# A nanobody against dihydrofolate reductase

The target was dihydrofolate reductase from Massilicoli timonensis.

Target sequence: MIACIVCMSPNGVIGKDGVMPWHDPQELHYFKEQTMGKDILMGSVTYAHLPNPLPGRKIHVLTRHTNIIQKEAITLWSEKAAVLDRWKDSDDILMVCGGASIYEQFLPYAKRLYLSILKTNYEGDRFFPAFDEEMWELIEKRQYATFDAYQLQRKTK

Starting nanobody, numbered sequentially along the chain: QVQLQESGGGLVQAGGSLRLSCAASGTTISNRAYGWYRQAPGKQREWVAGINFFDDTYYADFVKGRFTISRDNAKNTVFLQMNSLKPEDTAVYYCNRTGLNGPESERPWGKGTQVTVSS

The predicted pose of the binder on its target:
Amino acid sequence: MIACIVCMSPNGVIGKDGVMPWHDPQELHYFKEQTMGKDILMGSVTYAHLPNPLPGRKIHVLTRHTNIIQKEAITLWSEKAAVLDRWKDSDDILMVCGGASIYEQFLPYAKRLYLSILKTNYEGDRFFPAFDEEMWELIEKRQYATFDAYQLQRKTK
Amino acid sequence: QVQLQESGGGLVQAGGSLRLSCAASGTTISNRAYGWYRQAPGKQREWVAGINFFDDTYYADFVKGRFTISRDNAKNTVFLQMNSLKPEDTAVYYCNRTGLNGPESERPWGKGTQVTVSS
């Protein structure tokens, strides 16, 4: 199963100049809680800009670049199709973590969406891709001091 | 086609109130994310308030405590209640889908509604 996990500003920003324009320790802790022990997928730019290692997660990077600097043990993928063949119809969960191009590629196949919305607005140049909100149902909502967290499931019809 | 039409602007003295309306046609507003934006002459358009598809609301710091976003599904309308207006709130106000549904630059903007706050 493919899931997306994303943190955004209230106006939908997910990045500026290749990085998140915020620092929210409580949301980083939530991200850790939701991804711990799981396979996670990201693009090479997102991987390069990780501020900290991600221990306890199996890291996958989708890129056609041959010169990626590995900071830890990672699995490289050059083709979206290979990732889909492994995960799309599996009982195993792949957590798609961005950036914008990776969300665009995998959101059409995602059955679950972990959506954090910050309570402070930020300007940026990267946005989460458009989706039809009527195709998703709320499974769980958690409220935090600095953000709200929503877990959504794709409707079957 | 989806169309959003802003109304309810006008001239008001500082400390006054206005209620803006954003009427939708060609879609329903329920279970969708909407925002209010404003643009003063010579300035960039800025986000003011948002309501997500679960009716949770978010506000820019410069309007927090003064403005309230809401919707009425029966009227297919999103509202912005503006209280304690200041001259700095003078702008054209626009509604649109929020970035939860893609970049705002890819969505057509309406004509907006003028709010003018005199001192």

All structures and effects described here were computed, not determined by experiment.

## The three binding loops

The first step was F54Y, in the binder's CDR2, where F54 lay against target L138, Y150 and L152. The variant was predicted to bind more loosely than the starting design, which remained the baseline. It could not be placed reliably on the target. The added hydroxyl may have suited this largely nonpolar patch poorly.

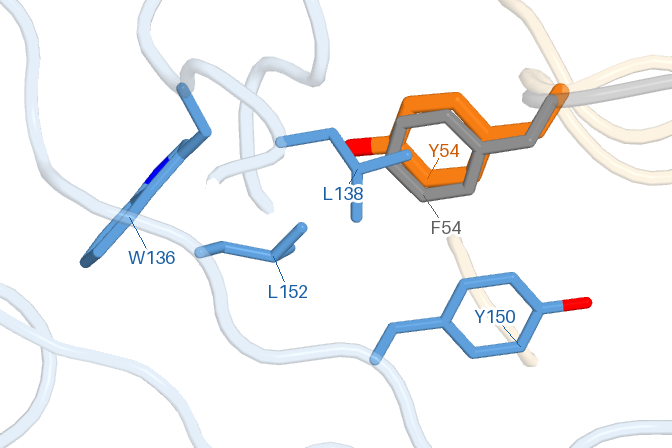
F54Y beside target W136, L138, Y150 and L152, with the old side chain gray, the new one orange and target residues blue. Dashes in these pictures mark polar contacts in a single prediction; the text counts only contacts that most of the models share.

Next came R32K in CDR1, where the arginine touched target E134 and formed a salt bridge with it. The variant was predicted to bind better and became the baseline. K32 rested against target E133 instead, without the bridge. That ion pair was evidently dispensable, although the contacts did not show why lysine was preferred.

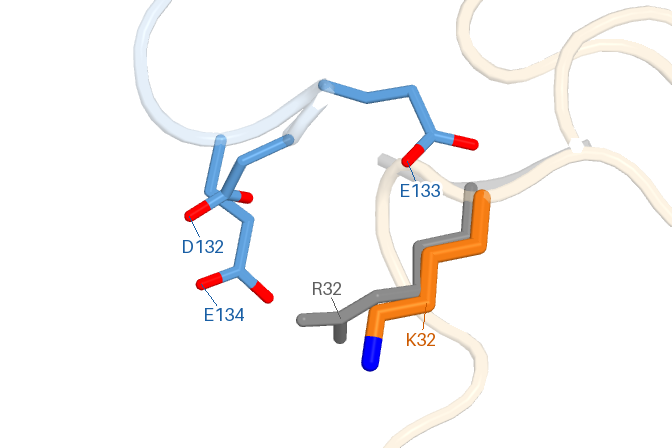
R32K with target D132, E133 and E134.

F54L replaced the ring lying on target L138, Y150 and L152 with a branched aliphatic group. In silico, the change made little difference, and F54 stayed. Leucine lost L152 but kept the other two contacts, suggesting that a smaller nonpolar side chain could cover enough of the patch.

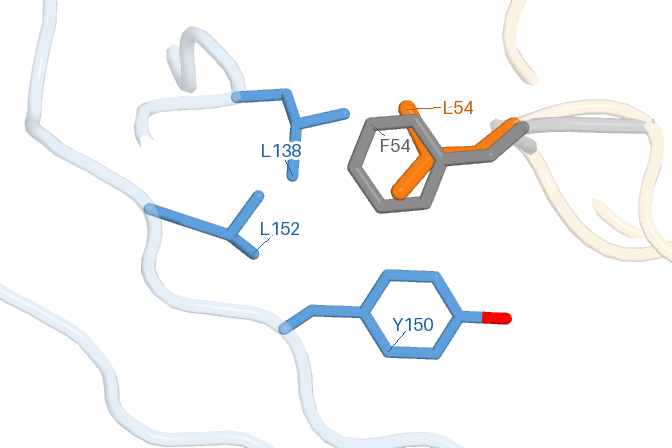
F54L with target L138, Y150 and L152.

In CDR3, P103F altered a proline that leaned on target F127. The modelled interaction suffered greatly, and the change was dropped. No dependable binding arrangement emerged. Proline restricts the backbone, so the loop may have lost a useful shape or lacked room for the larger ring.

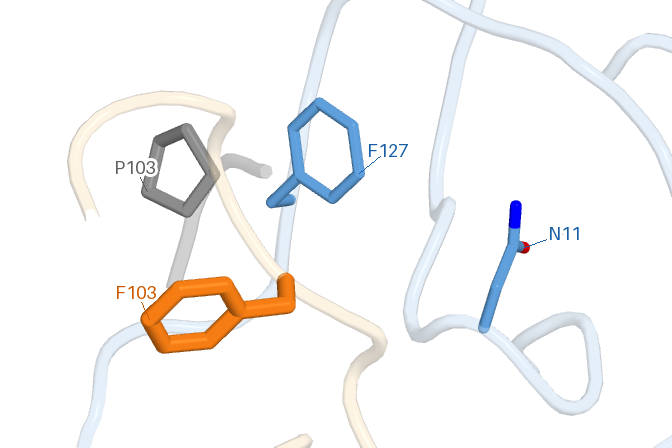
P103F, laid onto the earlier pose, with target N11 and F127.

F53V shortened a CDR2 residue that spanned target L115, E133 and L152. When it was introduced, predicted binding declined, so F53 was retained. Valine touched only E133, and was probably too short to bury the two leucines.

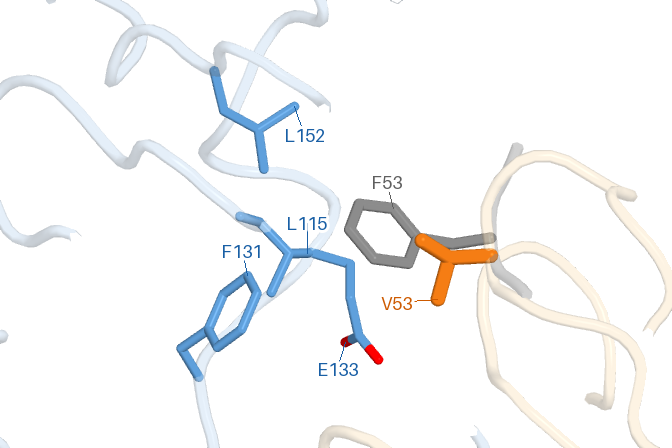
F53V with target L115, F131, E133 and L152.

N52P, also in CDR2, replaced an asparagine that hydrogen-bonded to target Y150. Variant and baseline were expected to bind about equally, and the baseline stood. Proline made no consistent contact with the target, which suggested that the hydrogen bond had contributed little.

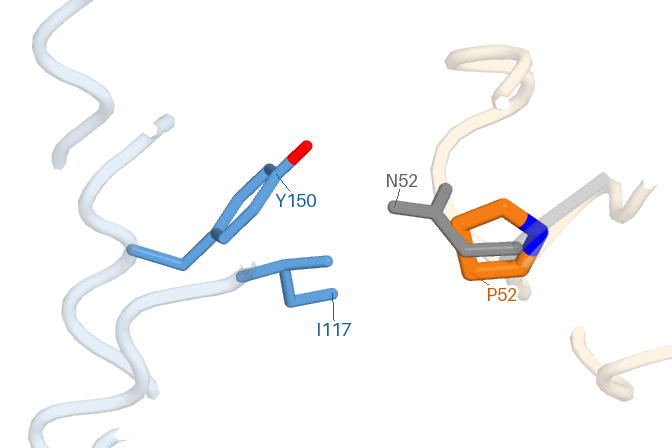
N52P with target I117 and Y150.

K32N exchanged the CDR1 lysine resting on target E133 for a shorter, neutral residue. The computed result was likely looser binding, and K32 stayed. N32 had no lasting target contact. Although binder N52 gained target I117, binder F53 lost target L152, and binder R97 lost its salt bridge to E133. A long, positive side chain may have helped seat the binder against this acidic helix.

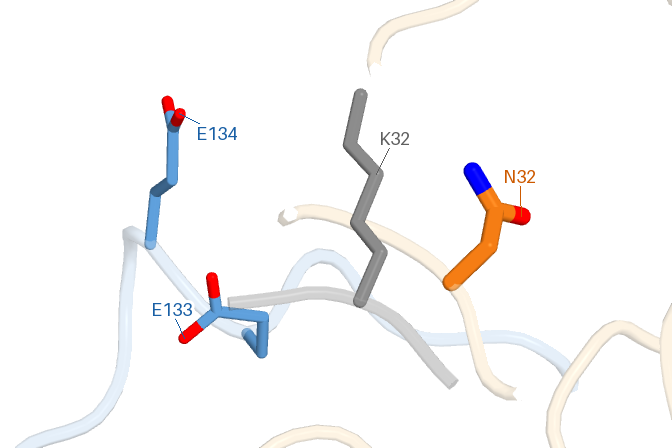
K32N with target E133 and E134.

## The polar end of CDR2 and the target loop at P10

D56S changed a CDR2 aspartate that formed a salt bridge with target K141 and a hydrogen bond with Y150, while lying near the like charge of target D148. The variant was predicted to bind worse and was set aside. Serine hydrogen-bonded to both K141 and Y150 but carried no charge. Attraction to K141 apparently outweighed any repulsion from D148.

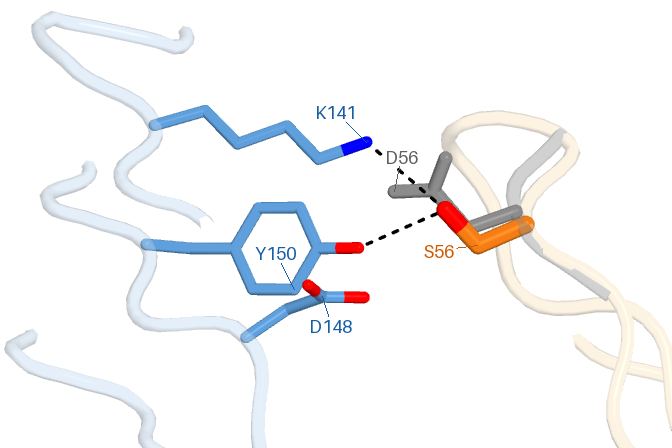
D56S with target K141, D148 and Y150.

Y58V followed in the same loop. The tyrosine lay against target P10, I117 and K119 and hydrogen-bonded to D148 and Y150. In the model, the change weakened binding, so Y58 remained. Valine still touched P10 and K119 but lost I117 and both hydrogen bonds, probably because it lacked both reach and a polar tip.

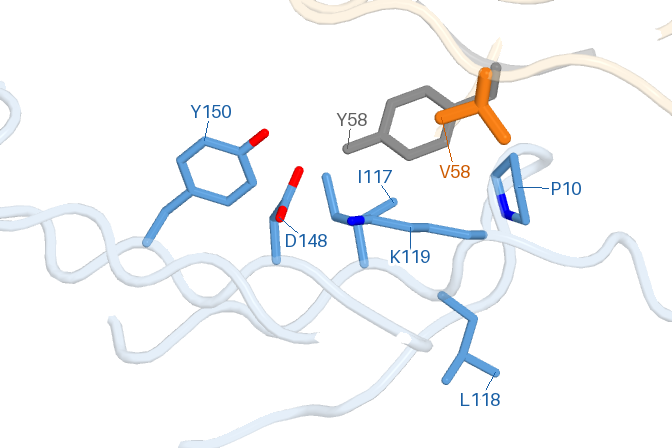
Y58V with target P10, I117, L118, K119, D148 and Y150.

In CDR3, T98Q lengthened a residue that only grazed target P10 and N11. The predicted interaction suffered, and T98 was kept. Glutamine contacted both residues and hydrogen-bonded to the backbone of P10. Binder N101 also gained contact with target A130 and a hydrogen bond to the backbone of F131. These additions did not explain the decline, and showed that more contacts need not mean a better design.

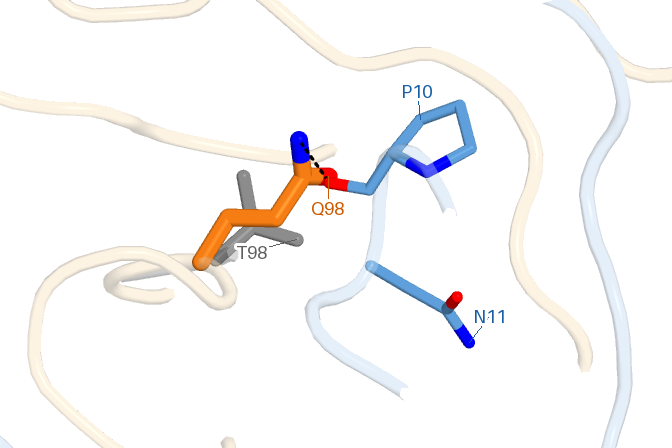
T98Q with target P10 and N11.

Y58F removed only the hydroxyl from the binder tyrosine that touched target P10, I117 and K119 and bonded to D148 and Y150. With this change, predicted binding fell sharply, and the baseline was unchanged. The variant had no trustworthy pose. Because the ring was preserved, the result pointed to the hydroxyl's importance, though it left unclear why valine had been less damaging.

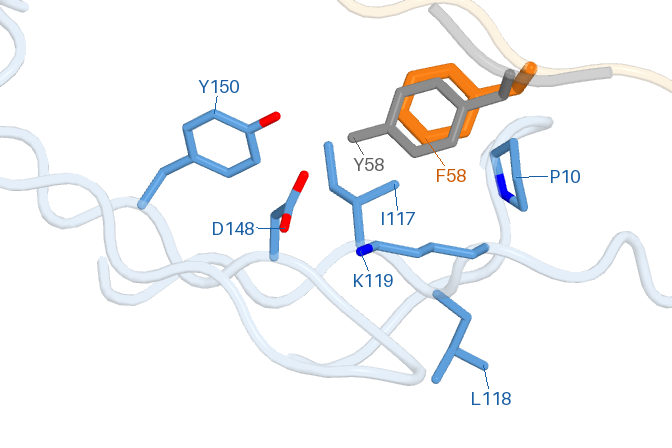
Y58F with target P10, I117, L118, K119, D148 and Y150.

## CDR2 against the target's strands

N52L put a nonpolar side chain of similar size in place of the asparagine bonded to target Y150. Against the baseline, the variant was expected to bind far more tightly, and it became the new baseline, carrying R32K/N52L. Leucine nestled against target I117 and Y150, while binder F53 gained target W136. Covering this hydrophobic surface was probably worth more than the hydrogen bond. Proline, which made no such contacts, had brought no benefit.

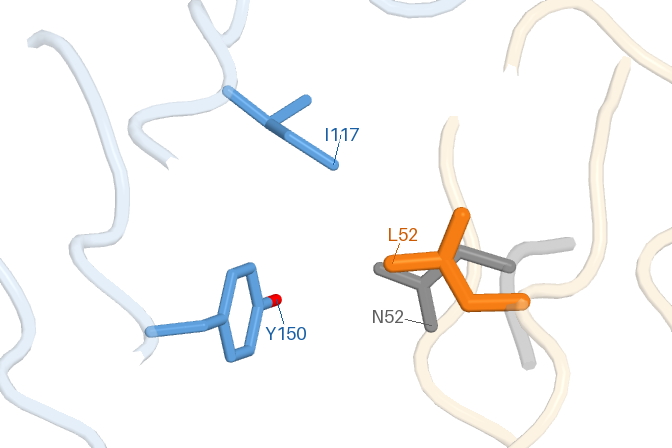
N52L with target I117 and Y150.

Y58V was then tried on this baseline, where the tyrosine touched target P10 and I117 and still bonded to D148 and Y150. The prediction was much looser binding, and Y58 stayed. Valine merely brushed target L118 and Y150. Binder W47 lost target N11 and binder L100 lost target F131. New contacts from binder W47, D56 and T98 to target N121, K141 and P10, respectively, apparently could not replace the tyrosine's anchoring.

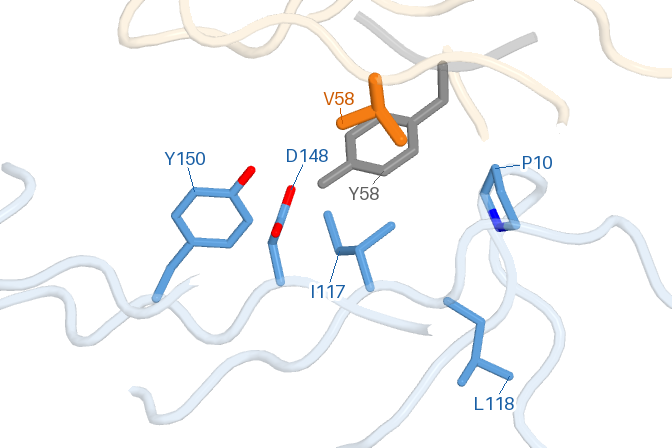
Y58V with target P10, I117, L118, D148 and Y150.

Y58W offered a larger ring system at the same site, among target P10, I117, D148 and Y150. This variant was predicted to bind far worse and was discarded. No credible pose was found. Tryptophan is bulkier and presents its hydrogen-bond donor differently, so the site seemed to need tyrosine's particular shape and hydroxyl together.

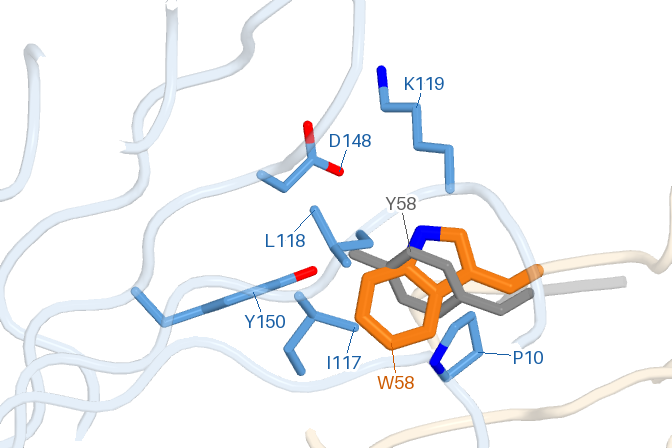
Y58W with target P10, I117, L118, K119, D148 and Y150.

F54M placed a flexible chain where the ring covered target L138, Y150 and L152. Computationally, binding looked about the same, and F54 was retained. Methionine touched only L138. Binder F53 traded target E133 and W136 for L115 and Y150, binder L52 lost Y150, and binder K32 registered contact with E133. As with leucine, a nonpolar replacement seemed tolerable, perhaps because its neighbors could adjust.

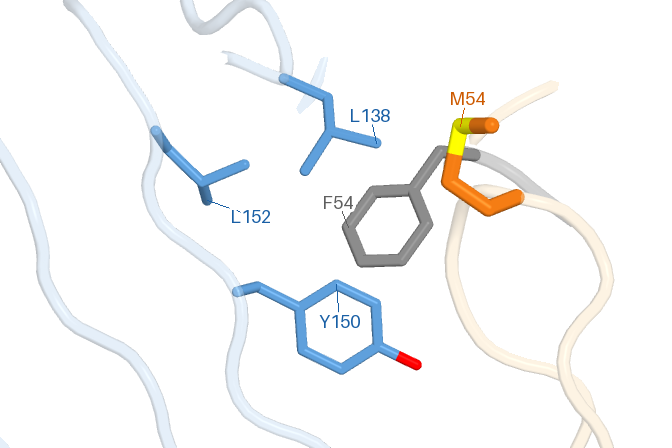
F54M with target L138, Y150 and L152.

## CDR3 and the target loop around A130

L100Y altered a CDR3 leucine that sat against target M8, L115 and F131. The modelled interaction benefited, and the change joined the baseline. Tyrosine lay on target A130 instead, and binder N101 took over the contact with target F127 from binder P103. The loop may have settled more favorably, but the contacts alone did not account for the gain.

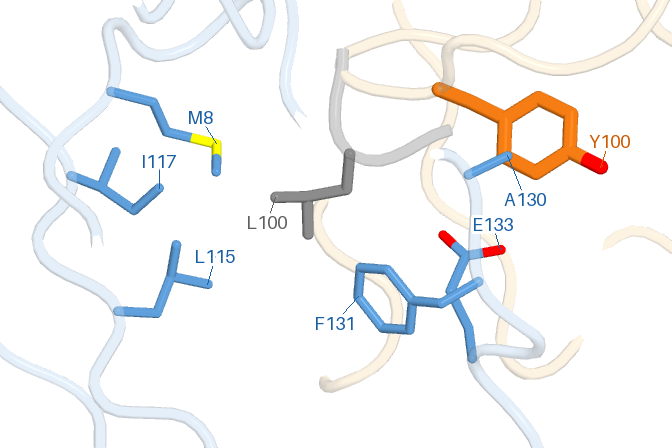
L100Y with target M8, L115, I117, A130, F131 and E133.

N101D gave a negative charge to the binder residue now touching target F127. Once it was introduced, predicted binding declined, so N101 stayed. The binder shifted, leaving D101 only just in reach of target E104 and A130. Binder N31 and K32 gained contacts with target E133 and D132, respectively. However, binder A33 lost its backbone hydrogen bond to E133, binder L52 lost target Y150, and binder F53 lost target W136. A carboxylate was probably unwelcome beside an aromatic ring and near an acidic residue.

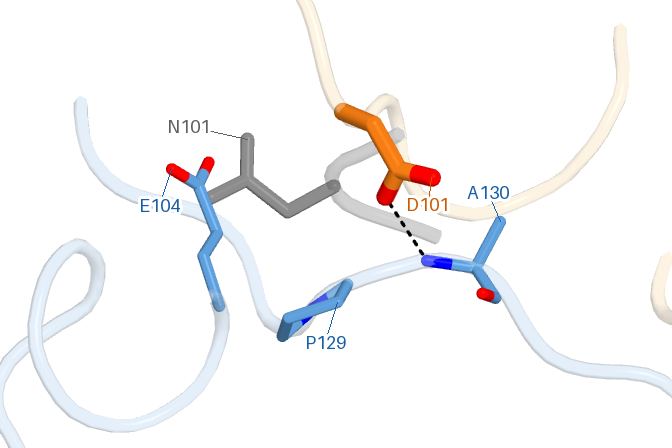
N101D, with the old binder laid onto the new pose, beside target E104, P129 and A130.

## The whole interface

The best design was R32K/N52L/L100Y. It was predicted to bind far better than the starting nanobody, and its interface was modelled with confidence.

Final sequence: QVQLQESGGGLVQAGGSLRLSCAASGTTISNKAYGWYRQAPGKQREWVAGILFFDDTYYADFVKGRFTISRDNAKNTVFLQMNSLKPEDTAVYYCNRTGYNGPESERPWGKGTQVTVSS

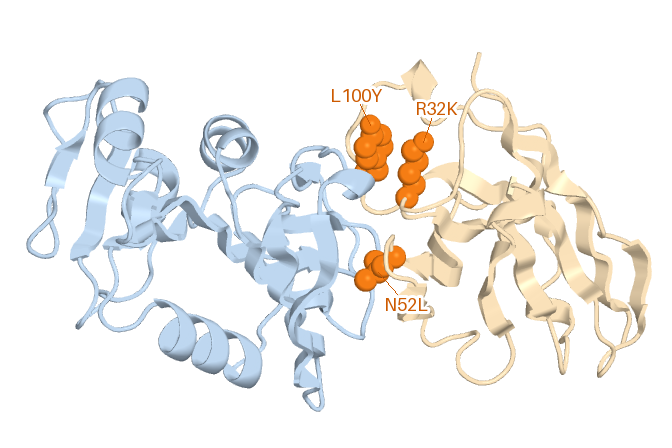
The final complex, with the target pale blue, the binder pale orange and side chains that differ from the start shown as orange spheres.

## What this target wants

The predictions favored a hydrophobic CDR2 against the target's strands, edged by specific polar contacts. Binder position 52 did best with leucine on target Y150. Position 53 preferred phenylalanine, reaching target F131, W136 and L152, while position 54 accepted phenylalanine, leucine or methionine near target L138. Binder Y58 tolerated none of the replacements tried, and its hydroxyl linked target D148 and Y150. Binder D56 supplied the favored negative charge opposite target K141.

Around this core, the models preferred lysine at binder position 32, although its direct contact came and went, and tyrosine at 100. Target E133 was held by binder R97 and the backbone of A33, and binder W47 covered target P10, N11 and N121, though these binder positions were never varied.

The predictions argued against shrinking binder residue 53, adding a hydroxyl at 54, neutralizing 56 or replacing Y58. They also disfavored asparagine at 32, glutamine at 98, aspartate at 101 and phenylalanine in place of P103.